Designing a minibinder against the ferredoxin reductase component of 3-ketosteroid-9-alpha-monooxygenase

The surface this binder covers is mostly loops, where nonpolar side chains and exposed backbone lie among acidic residues. It belongs to the ferredoxin reductase component of 3-ketosteroid-9-alpha-monooxygenase, from a bioreactor metagenome.

Target sequence, possibly a single domain: MQHKDAAEAATTPAAVEEAQVQMRLDGEEYAFTCGGHETLLEAALRNGINAPFSCQAGMCASCMCQVKEGAVHMRHNEVLDAKDLAKHWILSCQSVPTSNTLRIQFPE

Starting binder, 82 residues: GLSEREIVRRIDRNIGMMAYVLKNAKRLSELENVYNYALREYEYLEEEAKRYRSAQLRRELFQFLVELRVVARKMKERRAAQ

Predicted structure:
């Protein structure tokens, strides 16, 4: 039985207001916060982290990473197939956190 | 042989080229052409990259393969639609 406010819960994913993110990229560890209105890529760049990207449109693999803990909502995806999604791959340029903590790792 | 920086630059260029063609191609032949070119580039750059112990190169080569797969999937879809 659902108790949701109709205006809030209609068709939008549940984003958190702010997530604590731990990120592994190219052998280095980073920590930053990501708001509910920005992508993981945007938050990383805002924090001065040289996170990889190209298209920022969900059309290339340059921003792909894997969720090790937590959850996201991915806006657009022309790259990752169902098997990739089952292994928790995401496009950081299209992903907004839906958990309070998040741990992600770029390919190694 | 290529320097590590040169390998990174060429990988980035190839991924970008494939993404551009995926977005803009109107003909199957455009997808086929970029796929064949990028596949030869991948094979060459993967071999050149063996000289380095680079986390960045390993990541970018993986992402290059994923992009090749996306182009191949699009080619298959368009062939089936003919």
């Amino acid at each position: 039985m659902q108790h949701k406010d109709a205006a809030e819960a209609a068709t939008t994913p549940a984003a958190v207001e702010e997530a604590q993110v731990q990120m592994r990229l190219d052998g280095e560890e980073y920590a930053f916060t990501c708001g509910g209105h920005e992508t993981l890529l945007e938050a990383a760049l805002r924090n001065g982290i040289n996170a990889p990207f190209s298209c920022q449109a969900g059309m290339c693999a340059s921003c792909m990473c894997q969720v090790k803990e937590g959850a996201v909502h991915m806006r657009h995806n022309e790259v990752l197939d169902a098997k990739d999604l089952a292994k928790h791959w995401i496009l950081s340029c299209q992903s907004v956190p839906t958990s309070n903590t998040l741990r992600i790792q770029f390919p190694e | 042989g290529l320097s590590e920086r040169e390998i990174v630059r060429r990988i980035d260029r190839n991924i970008g080229m494939m993404a551009y063609v995926l977005k803009n191609a109107k003909r199957l032949s455009e997808l086929e052409n970029v796929y064949n070119y990028a596949l030869r580039e991948y094979e060459y750059l993967e071999e050149e990259a063996k000289r380095y112990r680079s986390a960045q190169l390993r990541r970018e080569l993986f992402q290059f393969l994923v992009e090749l797969r996306v182009v191949a999937r699009k080619m298959k879809e368009r062939r089936a639609a003919q």

The binder initially meets the target mainly through helix 3. Each variant makes swaps in the template, the best binder so far. All structures and binding effects here come from computation, not measurement.

1. R59I replaces a helix 3 arginine that lies against target L25, D26, P52, F106 and P107 and forms a salt bridge with D26. Predicted affinity trails the template's by a wide margin. No reliable binding pose emerges, plausibly because isoleucine has neither arginine's reach nor its charge.

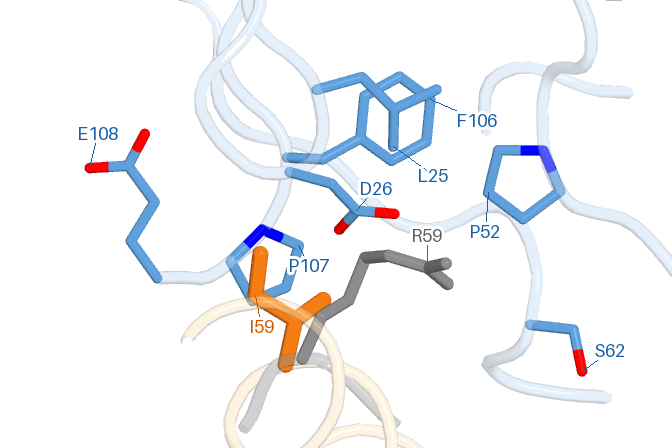
R59I overlaid on the template's pose near target D26, P52 and F106, with the old side chain gray, the new one orange and target residues blue. Here and below, any dashes link polar atoms that lie close in one sampled model; the discussion ignores those that don't recur across predictions.

2. A55Y and R59L change two helix 3 residues that both touch target D26. This variant is probably far looser than the template. It cannot be placed with confidence. Leucine also gives up the salt bridge, though the bulky tyrosine may share the blame.

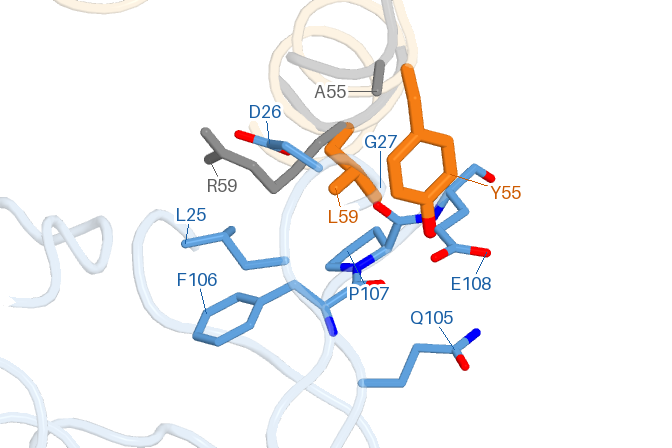
A55Y and R59L overlaid on the template's pose near target L25, D26 and P107.

3. I15K changes a helix 1 residue that grazes target C60 and S62, and V66K a helix 3 residue resting on target A61 and M64. With these swaps, the binder is expected to bind much less strongly. Its pose is uncertain, perhaps because a charge is costly to bury against that nonpolar pair.

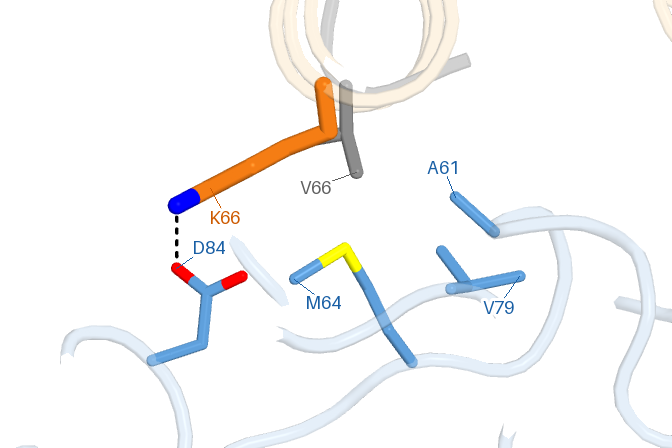
V66K with target A61, M64, V79 and D84.

4. A19G, V66E and R69K come together. A19, in helix 1, brushes target M59 and C60, while V66 covers target A61 and M64. R69, in helix 3, forms salt bridges with target D81 and D84 and a hydrogen bond to the V79 backbone. The set greatly impairs predicted binding. No dependable pose results. A buried glutamate, a shorter cation and a helix-loosening glycine could each contribute.

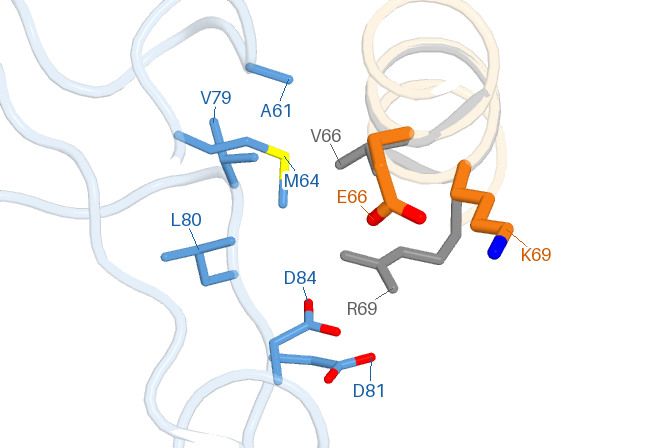
V66E and R69K overlaid on the template's pose near target M64, D81 and D84.

5. K23L and Q56I alter light contacts, from helix 1 to target M59 and from helix 3 to target D26, while R69G replaces the partner of target D81 and D84. Computed affinity falls far below the template's. The binder's placement is unresolved. Glycine is a likely culprit, since it makes no salt bridge and destabilizes helices, but it is not tested alone.

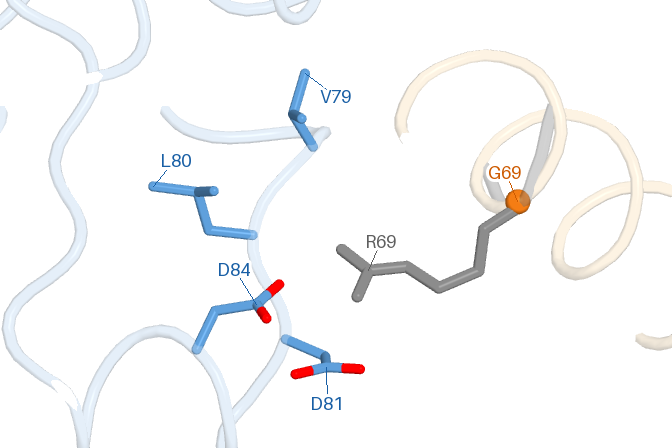
R69G overlaid on the template's pose near target V79, D81 and D84.

6. L22W in helix 1 and Q56F change residues that skim target M59 and D26, respectively. With them, F62T replaces a helix 3 ring seated on target M64, W89 and P107. The prediction is much looser binding. No convincing pose is found, possibly because threonine cannot cover that hydrophobic patch, although the added aromatics may also interfere.

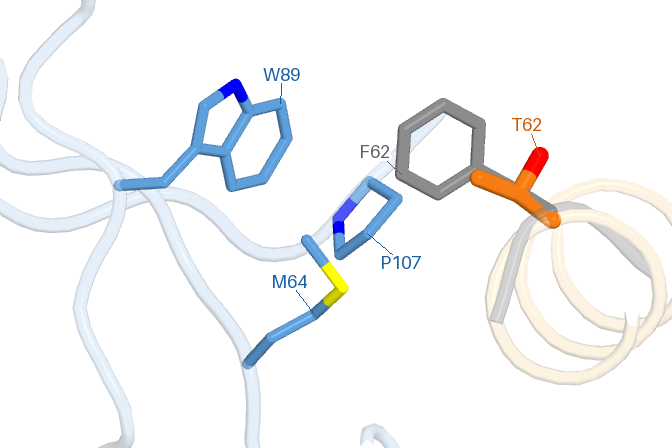
F62T overlaid on the template's pose near target M64, W89 and P107.

7. D12E in helix 1 and R27E in a loop change residues with no steady target contact, while Q56R changes one that just reaches target D26. So edited, the binder is predicted to bind more strongly, and it becomes the template. R56 still only grazes that aspartate, and binder R69 loses its salt bridge with target D81. The contacts do not explain the gain.

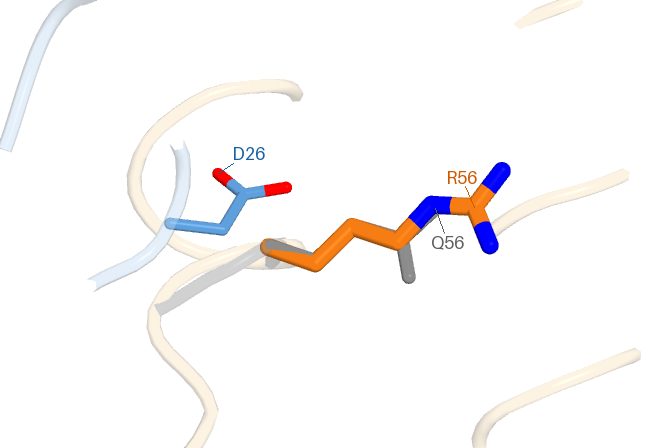
Q56R with target D26.

8. R13E changes a helix 1 residue without lasting target contact, and V70A shortens a helix 3 residue lying on target V79. The pair improves modelled binding, and both swaps are kept. A70 retains its contact, while binder A19 now settles on target M59 and C60, and binder K23 on M59. The smaller alanine may let helix 1 approach, though neither swap is isolated.

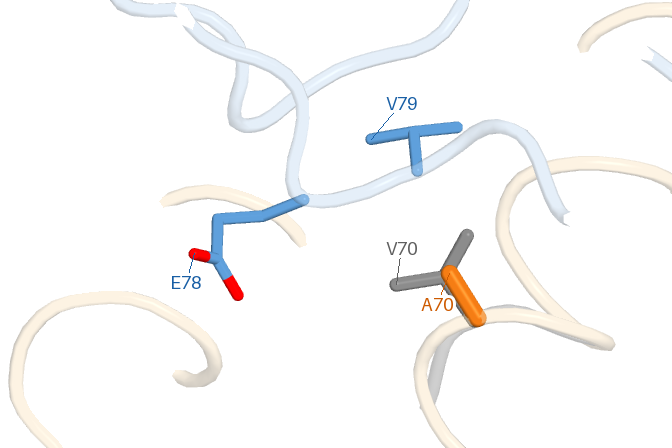
V70A with target E78 and V79.

9. E67Q neutralizes a helix 3 residue that touches target C60 and hydrogen-bonds to the target's A61 backbone. Predicted affinity far exceeds the template's, and the swap is carried forward. Q67 keeps both contacts and adds a hydrogen bond to the backbone of target M59. An amide can donate as well as accept hydrogen bonds, which probably suits this loop better than a carboxylate does.

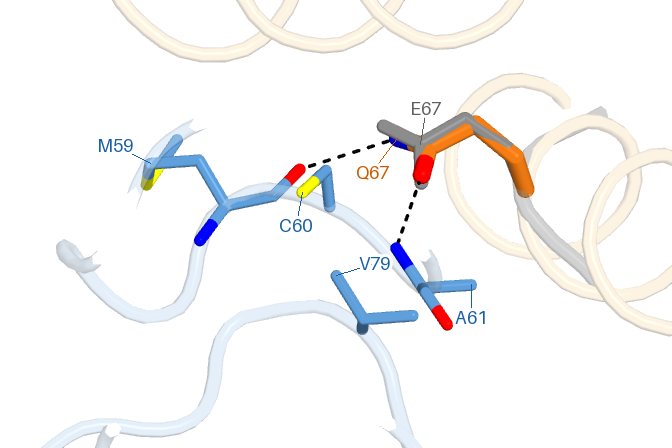
E67Q with target M59, C60 and A61.

10. R58N replaces a helix 3 arginine in marginal contact with target E108. Predicted binding is about the same as for the template, which stays. Asparagine makes equally faint contact, suggesting that the positive charge here adds little.

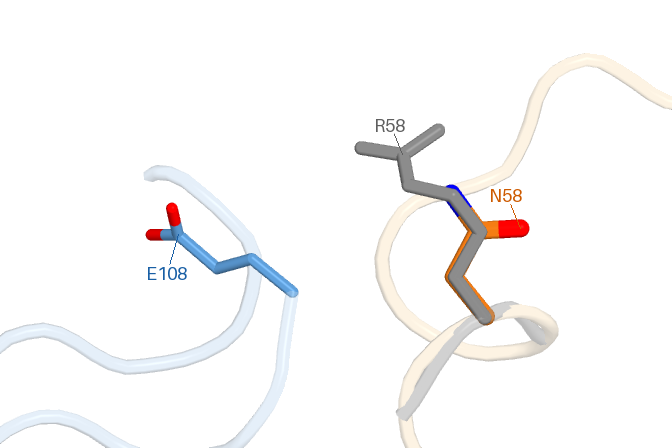
R58N with target E108.

11. R58E and R59A remove adjacent arginines, the first near target E108, the second paired with target D26 and spread over its nonpolar neighbours. With both swaps, the binder is expected to hold far less strongly. E58 has no steady contact, and A59 reaches only target P107. Binder A55 also leaves target D26, and binder Q63 stops packing against target A61 and S62. Losing R59 is the likelier cause, as position 58 tolerates asparagine, though target E108 may repel a glutamate.

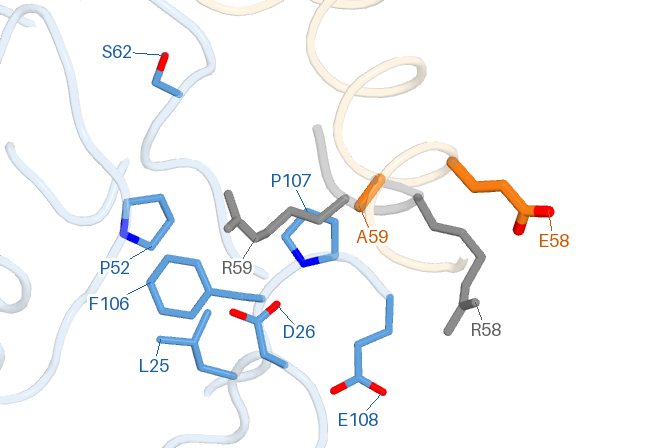
R58E and R59A with target D26, P107 and E108.

12. A19L and K23R enlarge two helix 1 residues on target M59, the first of which also meets target C60. The pair weakens predicted binding and is dropped. Both positions keep their contacts and L19 adds target C55, but binder L22 loses the packing it has by now against target M59. The extra bulk may nudge helix 1 out of place.

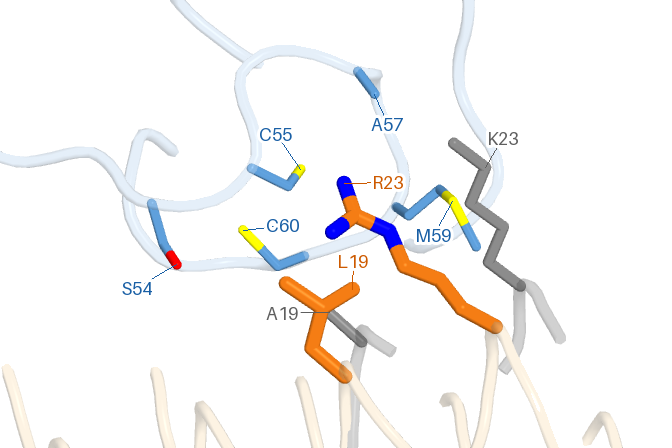
A19L and K23R with target C55, M59 and C60.

13. L22K replaces the leucine on target M59, and R59A the arginine bridging to target D26. Modelled affinity lags far behind the template's. No trustworthy pose emerges. This fits the other losses of R59, and a charge beside methionine may add to the cost.

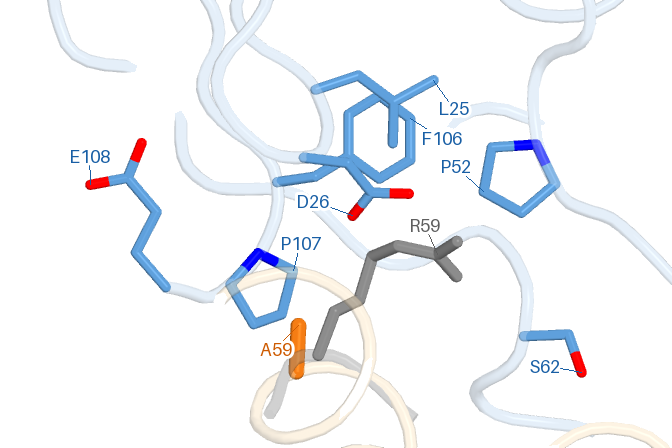
R59A overlaid on the template's pose near target D26, P52 and P107.

14. I15K changes a residue lightly touching target C60, A61 and S62, and R69W replaces the arginine still paired with target D84. This variant is probably much looser than the template. K15 grazes only target S62, and W69 finds no steady partner. Binder Q63 and Q67 gain contacts with target A61, but target M59 loses both its packing with L22 and its hydrogen bond with Q67. The missing salt bridge, the new lysine or both could be responsible.

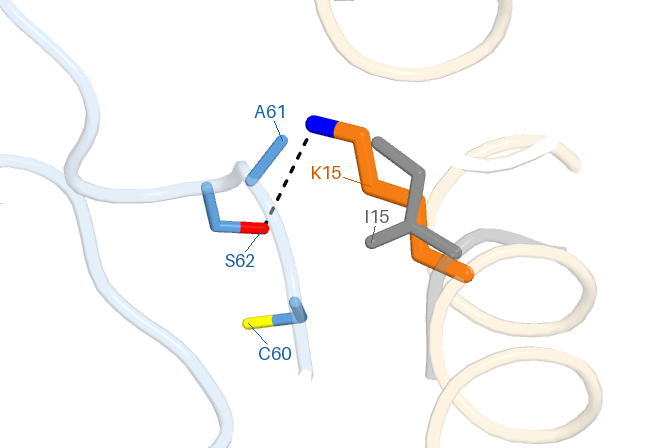
I15K with target C60, A61 and S62.

15. Y35F and E43N alter helix 2 residues with no regular target contact, while Q67H replaces the glutamine bonded to the backbone of target M59 and A61. Given these swaps, the binder is computed to bind far more weakly. H67 touches target C60 and A61 but keeps only the A61 hydrogen bond, and binder A19 and L22 lose their packing. A rigid ring may be unable to reproduce both bonds, though the helix 2 swaps could also matter.

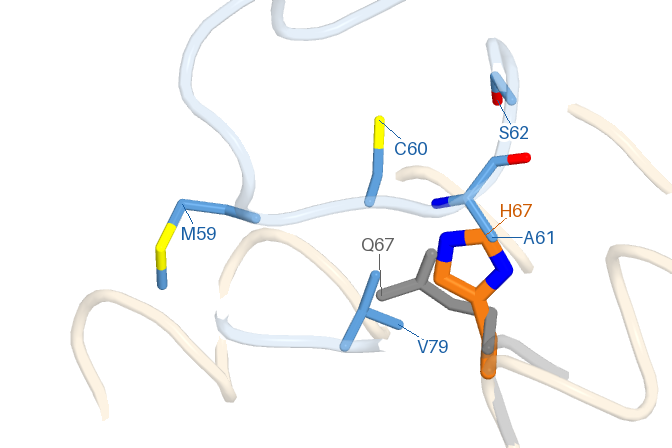
Q67H with target M59, C60 and A61.

16. L22F and V66L enlarge two nonpolar residues, the first on target M59 and the second on target A61 and M64. Together they sharply reduce predicted binding. F22 moves to target E78, L66 adds target L80 to its contacts, and binder A19 parts from target M59. The larger side chains probably shift the binder out of its fit.

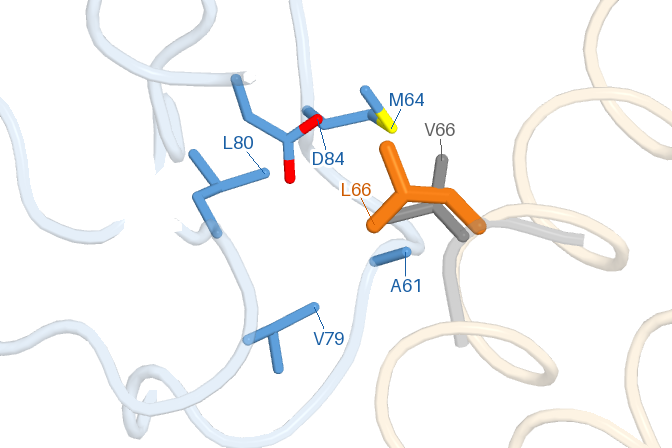
V66L with target A61, M64 and L80.

The best design overall is variant 9, which carries D12E, R13E, R27E, Q56R, E67Q and V70A. Its interface is modelled with confidence, and it is predicted to bind far better than the starting binder.

Final sequence: GLSEREIVRRIEENIGMMAYVLKNAKELSELENVYNYALREYEYLEEEAKRYRSARLRRELFQFLVQLRAVARKMKERRAAQ

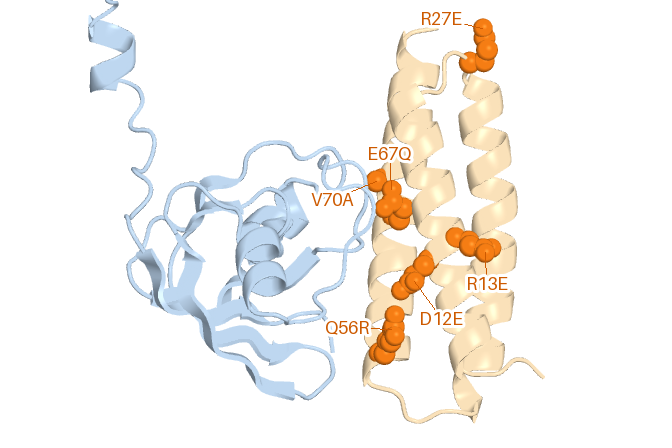
The final complex, with the target pale blue, the binder pale orange and side chains that differ from the start as orange spheres.

The predictions favor a binder whose helix 3 carries the interface. The clearest evidence, from single swaps, supports arginine at 59, pairing with target D26 while lying along nonpolar residues, and glutamine at 67, bonding to the backbone of target M59 and A61. Combined swaps suggest an aromatic ring at 62 against target M64, W89 and P107, a compact nonpolar residue at 66, arginine at 69 facing target D84, and a small residue at 70. Binder Q63 and R73, never varied, add hydrogen bonds to the target's backbone.

On helix 1, the predictions favor A19, L22 and K23 gathered around target M59. They disfavor variants that remove R59 or R69, put charge at binder positions 15, 22 or 66, or add bulk at 19, 22 or 66, even when the larger side chain reaches a new target residue.